# Designing a nanobody against a WYL domain-containing protein

A site built largely from β-strands, with a tryptophan and a leucine lying among arginines and glutamines, poses a mixed chemical problem. A binder must cover the nonpolar side chains while providing partners for nearby charges and backbone groups. Here the site belonged to a WYL domain-containing protein from Bacillota.

Target sequence: MRIISKPIEMIAWFPTKNQPRPLRFRIQQPDESYQVVQVHRVQEVRKERLAGIDSFVFRCESEIDNQLQLYELKYLIRECRWLLYKM

Starting nanobody: QVQLVESGGGSVQAGGSLRLSCAASGSISSIYMMGWFRQAPGKEREGVAALITEVDYTYYADSVKGRFTVSLDNAKNTVYLQMNSLKPEDTALYYCAAAEDLPDYWGDVSGYDYWGQGTQVTVSA

Computed backbone of the complex, before any changes:
């Protein structure tokens, strides 16, 4: 997977006892339209601290353009922001 | 422990509608996800639809999108599956399932801790 680190809008669930669960986000296409991606599978969640920045990284799988795609989402904990991290 | 009891199955002509119900009882406050699965003869059990009980977020198999609707009535602790525009290929034994932890994938049978006995849906041409 390649590093992208693109900011995205995310619908996520924050349960009281677990790390957040990403549910659905959008990818802007070259024609400036949006493609909605539902997160089909969260395979792995890890907490990272890089350069003093705490994050959760989610290894995910979805069907995008009729193909299963692996990607990573990153949640920047202090900033409350989501990235499409790797794809 | 959680007990799940399905009802509402039956026989219907193609194009018809049925509404399945799944009444939940027991320690239901611990359930994060409830879903519907189905198994046709000679096939593996597959996910049909599911919802996260704490939020209004639903999942559907591609084969049922636009035709089926999953919903939860919190007052009755009952999950419904409204099945419209039924096709013969929807014929299967339908199971209600519940998970105490959010499954990695909503359609994974292994992610669900509790299961009902199933209700038969038969759709004739």
């Amino acid at each position: 997977m390649r590093i992208i680190s693109k900011p995205i809008e995310m619908i996520a669930w924050f349960p009281t006892k677990n790390q957040p669960r990403p549910l659905r986000f959008r990818i802007q296409q070259p024609d400036e339209s949006y493609q909605v991606v539902q997160v089909h599978r969260v395979q792995e969640v890890r907490k990272e601290r890089l350069a003093g920045i705490d994050s959760f990284v989610f290894r995910c799988e979805s069907e995008i353009d009729n193909q299963l795609q692996l990607y990573e989402l990153k949640y920047l904990i202090r900033e409350c922001r989501w990235l499409l991290y790797k794809m | 422990q959680v007990q799940l009891v399905e009802s509402g199955g039956g026989s219907v002509q193609a194009g018809g509608s049925l509404r399945l119900s799944c009444a939940a009882s027991g320690s239901i406050s611990s359930i994060y996800m409830m879903g519907w699965f189905r198994q046709a003869p000679g096939k593996e059990r597959e996910g049909v639809a599911a919802l996260i009980t704490e939020v209004d977020y639903t999942y559907y198999a591609d084969s049922v999108k636009g035709r089926f609707t999953v919903s939860l009535d919190n007052a009755k602790n009952t999950v419904y599956l409204q099945m419209n525009s039924l096709k013969p290929e929807d014929t299967a034994l339908y199971y209600c399932a519940a998970a105490e932890d959010l499954p990695d994938y909503w359609g994974d049978v292994s992610g669900y801790d509790y299961w009902g006995q199933g209700t038969q849906v038969t759709v004739s041409a």

All structures and binding effects described here came from calculation rather than experiment. Residues are numbered sequentially along each chain, without an antibody numbering scheme.

In the starting model, binder Y32 in CDR1 and I52, E54 and V55 in CDR2 surrounded target W13, while binder residues 57 to 59 met target Q38. CDR3, including residues 102 to 108, reached target W13, R21, R41 and V42. Each mutant was made from the best nanobody so far, called the baseline.

1. Relative to the baseline, D104->A with W106->H made the predicted interaction weaker. D104 had formed backbone hydrogen bonds with target R21 and V42, whereas W106 had only grazed target H40. Alanine retains those backbone groups, and the mutant could not be placed reliably, so the cause remained unclear.

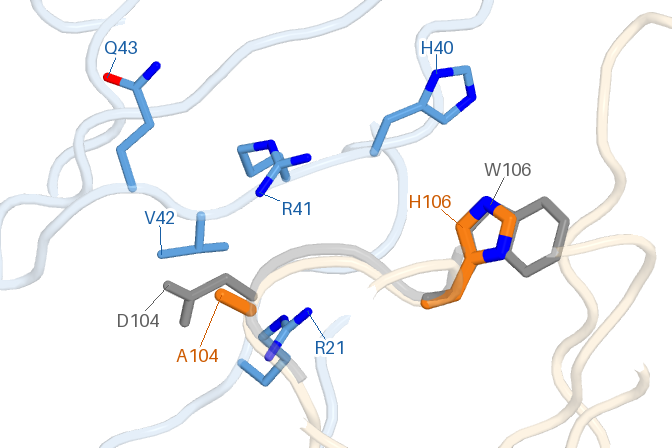
D104->A and W106->H near target R21, H40 and V42, with old side chains gray, new ones orange and target residues blue. Dashes in these pictures mark polar contacts in a single prediction; only those that persist from model to model count as bonds in the text.

2. The model suggested that Y59->L with Y105->N greatly hindered recognition of the target. The tyrosines had rested against target Q38 and R41, respectively, and no dependable complex emerged without them. Their flat rings may have suited those planar amide and guanidinium groups.

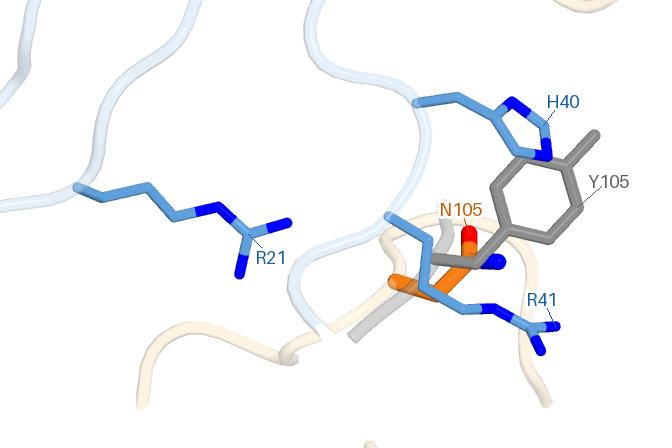
Y105->N beside target R21, H40 and R41.

3. For Y32->K with Y57->H, predicted binding worsened sharply, leaving the binder's position uncertain. Y32 had touched target W13, while Y57 had lain against target L23, R24 and Q38, hydrogen bonding to Q38 and the L23 backbone. The shorter histidine perhaps could not span these partners.

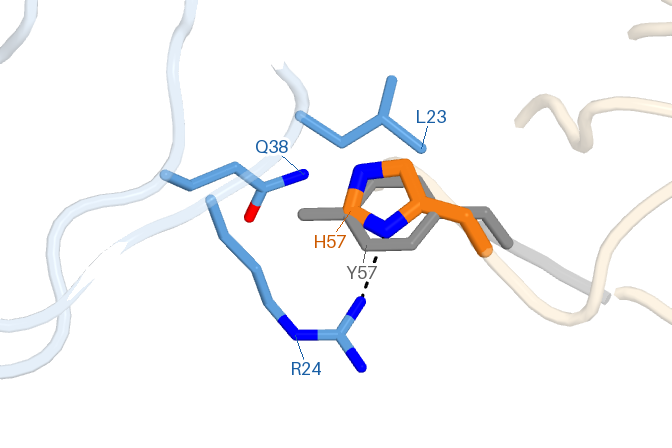
Y57->H beside target L23, R24 and Q38.

4. Once I52->V and Y57->E were in the sequence, expected affinity was much lower, and no clear binding mode remained. Both original residues had contacted target L23. A smaller side chain and a carboxylate would plausibly cover that leucine poorly.

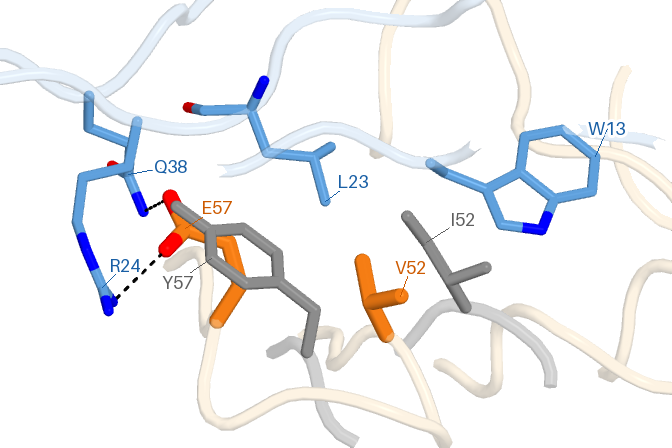
I52->V and Y57->E with target W13, L23, R24 and Q38.

5. Compared with the baseline, I52->D with Y59->F made the modelled interaction far weaker, with no trustworthy geometry. Phenylalanine preserved the ring that had met target Q38, so the likelier problem was a charge replacing isoleucine against target W13 and L23.

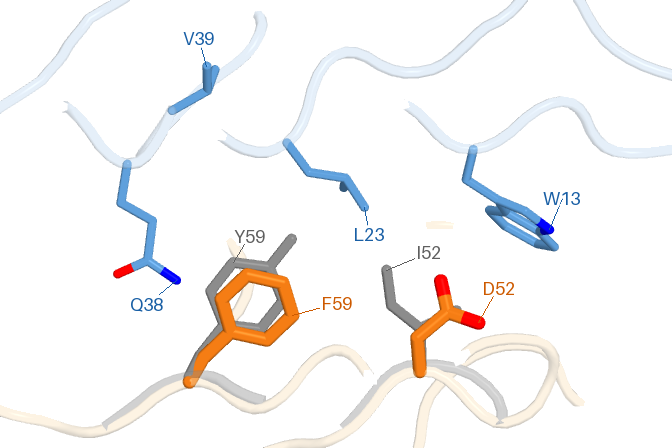
I52->D and Y59->F, overlaid on the baseline pose, near target W13, L23 and Q38.

6. The model indicated that Y32->K with V55->I enhanced recognition. I55 maintained contact with target W13, while K32 scarcely reached it. Binder I52 lost its packing against target L23, and binder Y57 against target Q38. The larger isoleucine may have covered the indole better, although the contacts did not explain the gain. Both mutations entered the baseline.

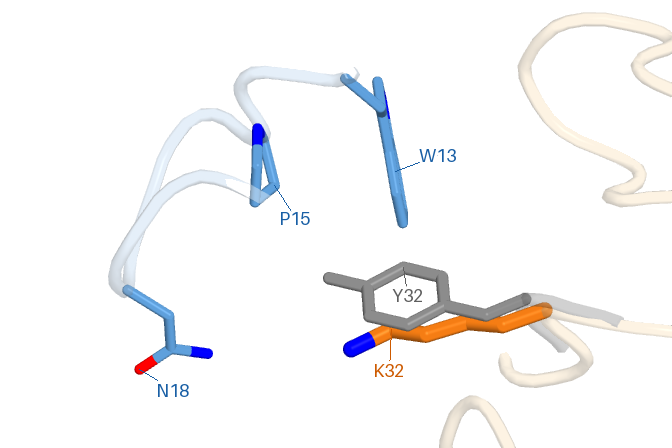
Y32->K near target W13, P15 and N18.

7. With E54->P, predicted binding improved greatly. Proline lay against target W13 as glutamate had, and binder K32 now settled against that ring too. Removing a charge beside the indole, stiffening CDR2, or both could account for the effect. P54 was carried forward.

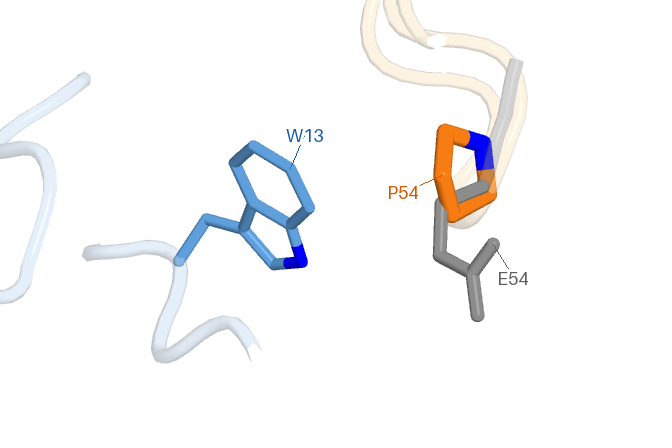
E54->P beside target W13.

8. After Y57->F and D104->E were introduced, computed affinity was essentially unchanged. F57 gave up the hydrogen bond to target Q38 but contacted target L23 and R24. E104 gained a salt bridge to target R41, and binder Y59 regained contact with target Q38. Gains and losses may have cancelled, and neither mutation was kept.

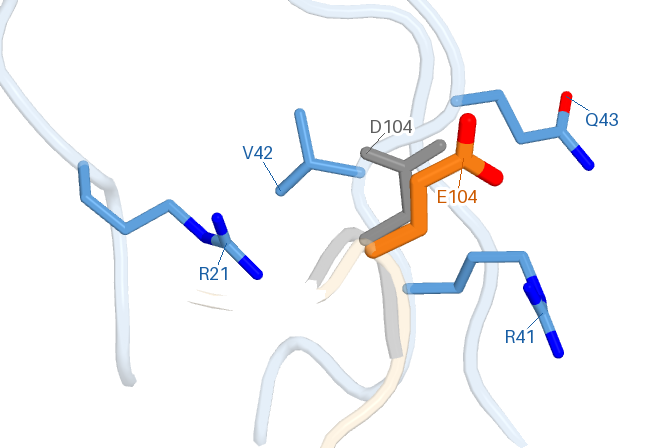
D104->E with target R21, R41, V42 and Q43.

9. Relative to the baseline, D104->K, Y105->K and D108->R made the predicted interaction much weaker, with no reliable placement. Y105 had leaned on target R41, and D108 had formed a salt bridge with it. The new positive charges were probably repelled by this arginine-bearing surface.

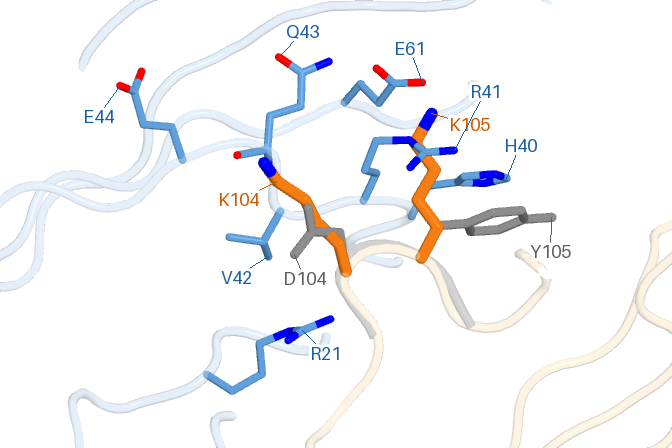
D104->K and Y105->K, overlaid on the baseline pose, near target R21, H40 and R41.

10. The model suggested that Y57->E severely hindered recognition, and it found no convincing complex. Tyrosine had covered target L23 and hydrogen bonded to target Q38. Since phenylalanine had been tolerated in mutant 8, the large aromatic ring appeared to matter more than its hydroxyl.

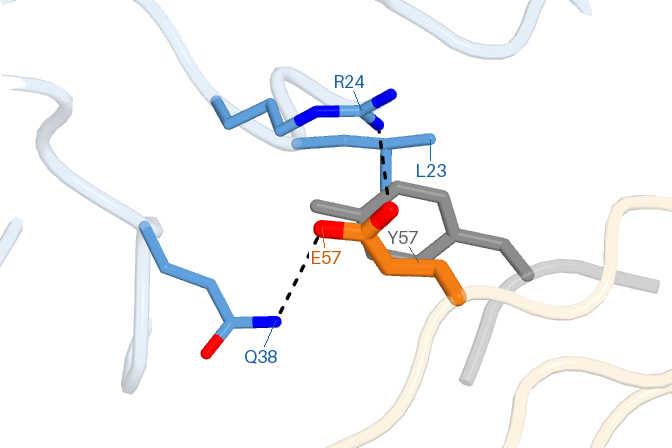
Y57->E beside target L23, R24 and Q38.

11. For K32->Y with L102->P, predicted binding worsened greatly. Both new residues touched target W13, but P102 exchanged leucine's packing on target R21 for a backbone hydrogen bond. Binder P54 lost target W13, and binder D104 lost its hydrogen bond to target R21 and its packing on target V42. Proline may have reshaped CDR3 at a cost that new CDR2 contacts with target Q38 could not repay.

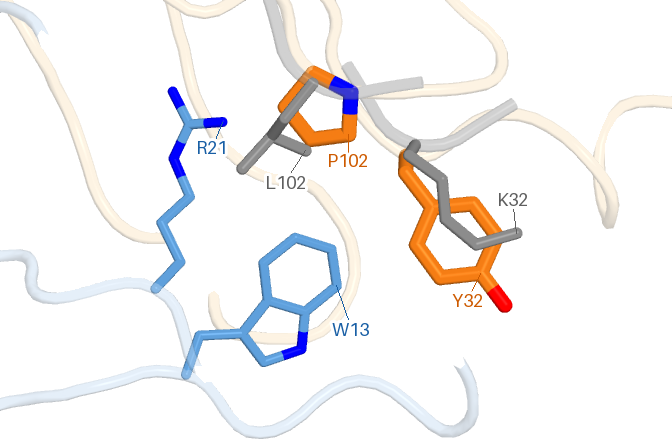
K32->Y and L102->P with target W13 and R21.

12. Once Y59->I was in place, expected affinity was far lower. Y59 had only brushed target L23 and V39, isoleucine made no lasting contact, and binder D104 stopped packing against target V42. These modest changes did not explain so large a penalty.

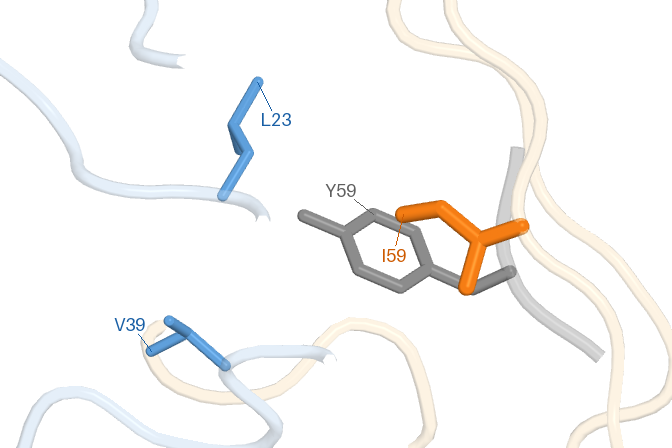
Y59->I near target L23 and V39.

13. Against the baseline, P54->N, I55->R and L102->Y made the computed interaction far weaker and its geometry uncertain. All three original residues had lain against target W13, with L102 also meeting target R21. More polar or bulkier replacements probably disrupted this nonpolar cluster.

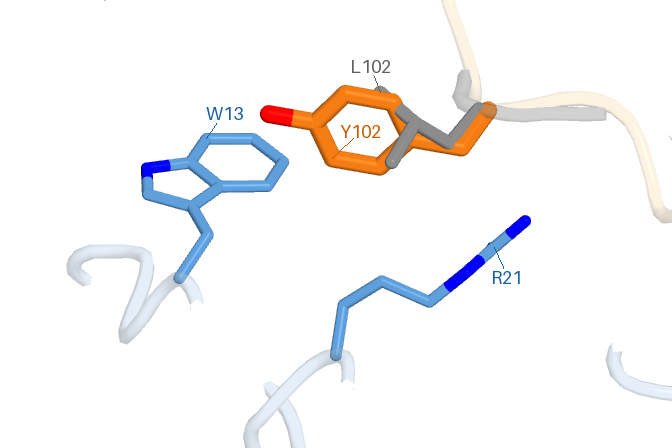
L102->Y, overlaid on the baseline pose, beside target W13 and R21.

14. The model indicated that K32->D, D104->E and W106->Y enhanced recognition. D32 still touched target W13, while Y106 had no stable partner. E104 kept the backbone hydrogen bonds and added a salt bridge to target R41 and packing on target Q43. Binder Y57, T58 and Y59 also gained contacts with target Q38. Glutamate's longer reach plausibly helped, but its contribution was not isolated. All three mutations joined the baseline.

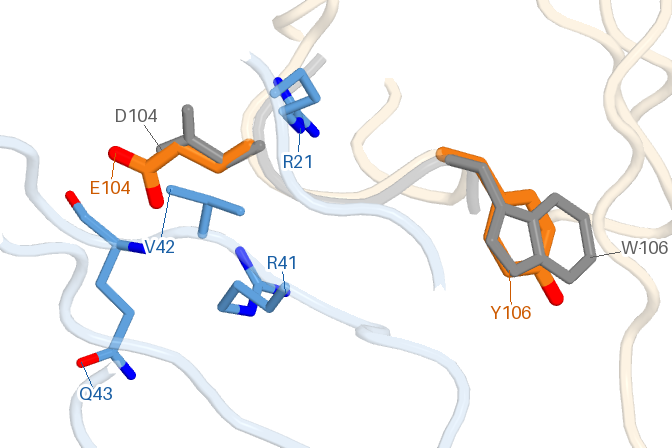
D104->E and W106->Y with target R21, R41, V42 and Q43.

15. With D32->F and P54->S, predicted binding deteriorated sharply, and the binder had no well-defined position. Both original residues had contacted target W13. Position 32 had accommodated an aromatic ring before, so suspicion fell on the loss of proline's rigidity and nonpolar surface.

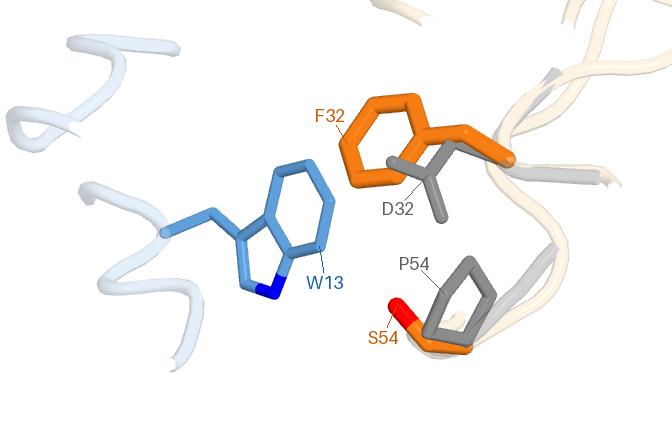
D32->F and P54->S, overlaid on the baseline pose, beside target W13.

16. After I55->K was introduced, expected affinity was much lower, with no credible bound arrangement. Isoleucine had placed a branched hydrocarbon against target W13, a role probably ill suited to a flexible, charged lysine.

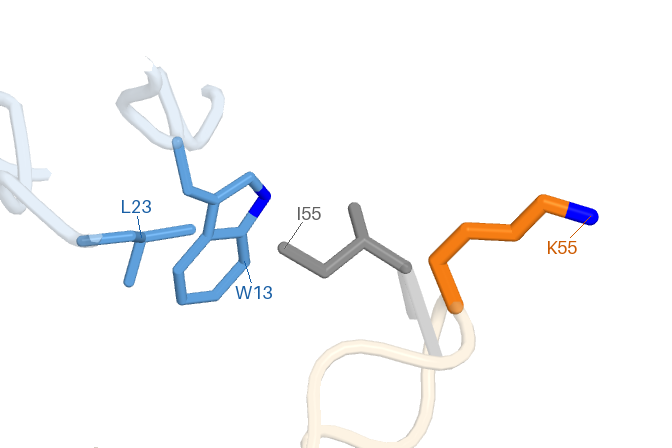
I55->K, overlaid on the baseline pose, near target W13 and L23.

17. Relative to the baseline, Y57->S with Y59->P made the predicted interaction far weaker and left its structure unresolved. The mutations removed the aromatic rings covering target L23 and Q38, and proline may also have distorted the neighbouring backbone.

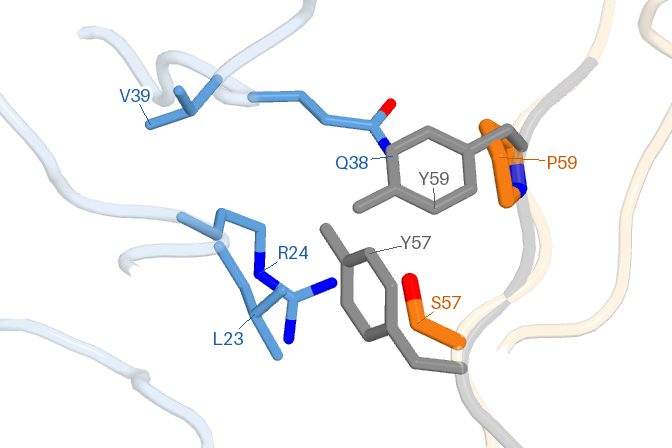
Y57->S and Y59->P, overlaid on the baseline pose, near target L23, R24 and Q38.

18. The model suggested that D32->K, Y57->F and L102->E hindered recognition. K32 and E102 retained contact with target W13, and E102 added a salt bridge to target R21. F57 remained packed but lost the hydrogen bonds to target L23 and Q38. That loss, or the cost of partly burying glutamate, may have outweighed the new ion pair.

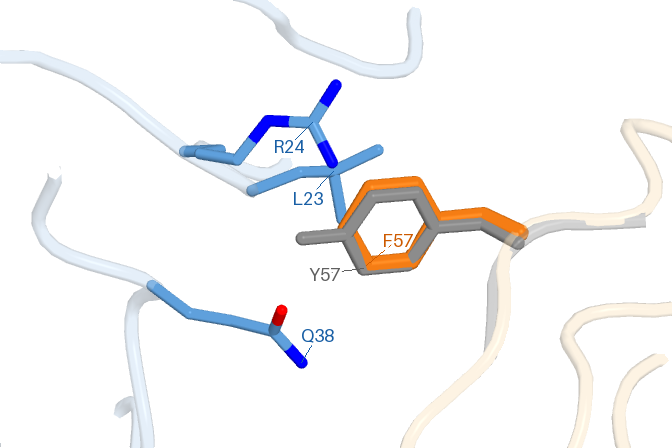
Y57->F beside target L23, R24 and Q38.

19. For I52->V with Y59->V, predicted binding worsened greatly. V52 still touched target W13, but V59 lost hold of target Q38. Binder Y57 packing and the T58 hydrogen bond at that glutamine also disappeared, as did binder E104 contact with target Q43. Together with mutant 12, this suggested that Y59 supported the surrounding interface.

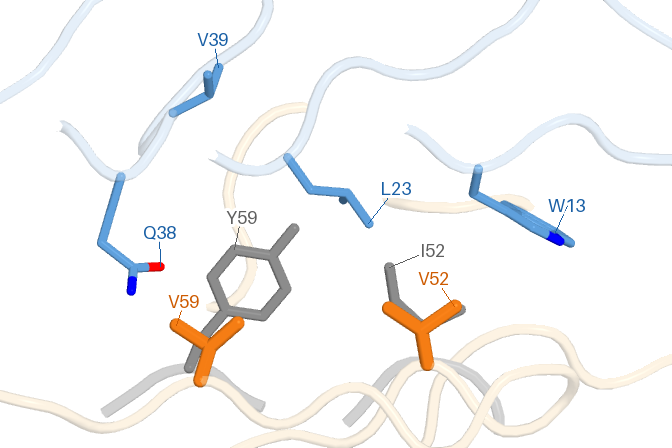
I52->V and Y59->V with target W13, L23, Q38 and V39.

The best design was mutant 14, which carried Y32->D, E54->P, V55->I, D104->E and W106->Y relative to the start. Its interface was modelled with confidence, and its predicted binding was far better than that of the starting nanobody.

Final sequence: QVQLVESGGGSVQAGGSLRLSCAASGSISSIDMMGWFRQAPGKEREGVAALITPIDYTYYADSVKGRFTVSLDNAKNTVYLQMNSLKPEDTALYYCAAAEDLPEYYGDVSGYDYWGQGTQVTVSA

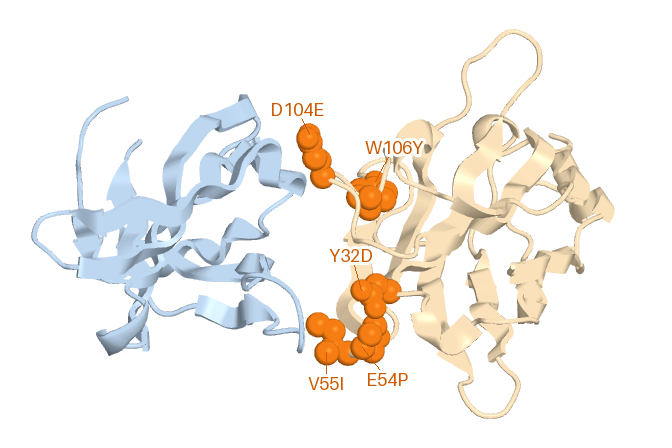
The final complex, with the target pale blue, the binder pale orange and side chains that differ from the start as orange spheres.

The predictions favored a nonpolar cluster of binder I52, P54, I55 and L102 around target W13, while position 32 accepted varied chemistry. They favored aromatic residues, preferably tyrosines, at binder positions 57 and 59, facing target L23 and Q38. In CDR3, the preferred arrangement combined backbone hydrogen bonds to target R21 and V42 with acidic E104 and D108 and aromatic Y105 around target R41. The clearest changes to avoid in the binder were lysine at 55, glutamate at 57 and branched aliphatic residues at 59. Combined mutations also argued against charge at 52, replacing P54 or L102, and adding positive charge to CDR3.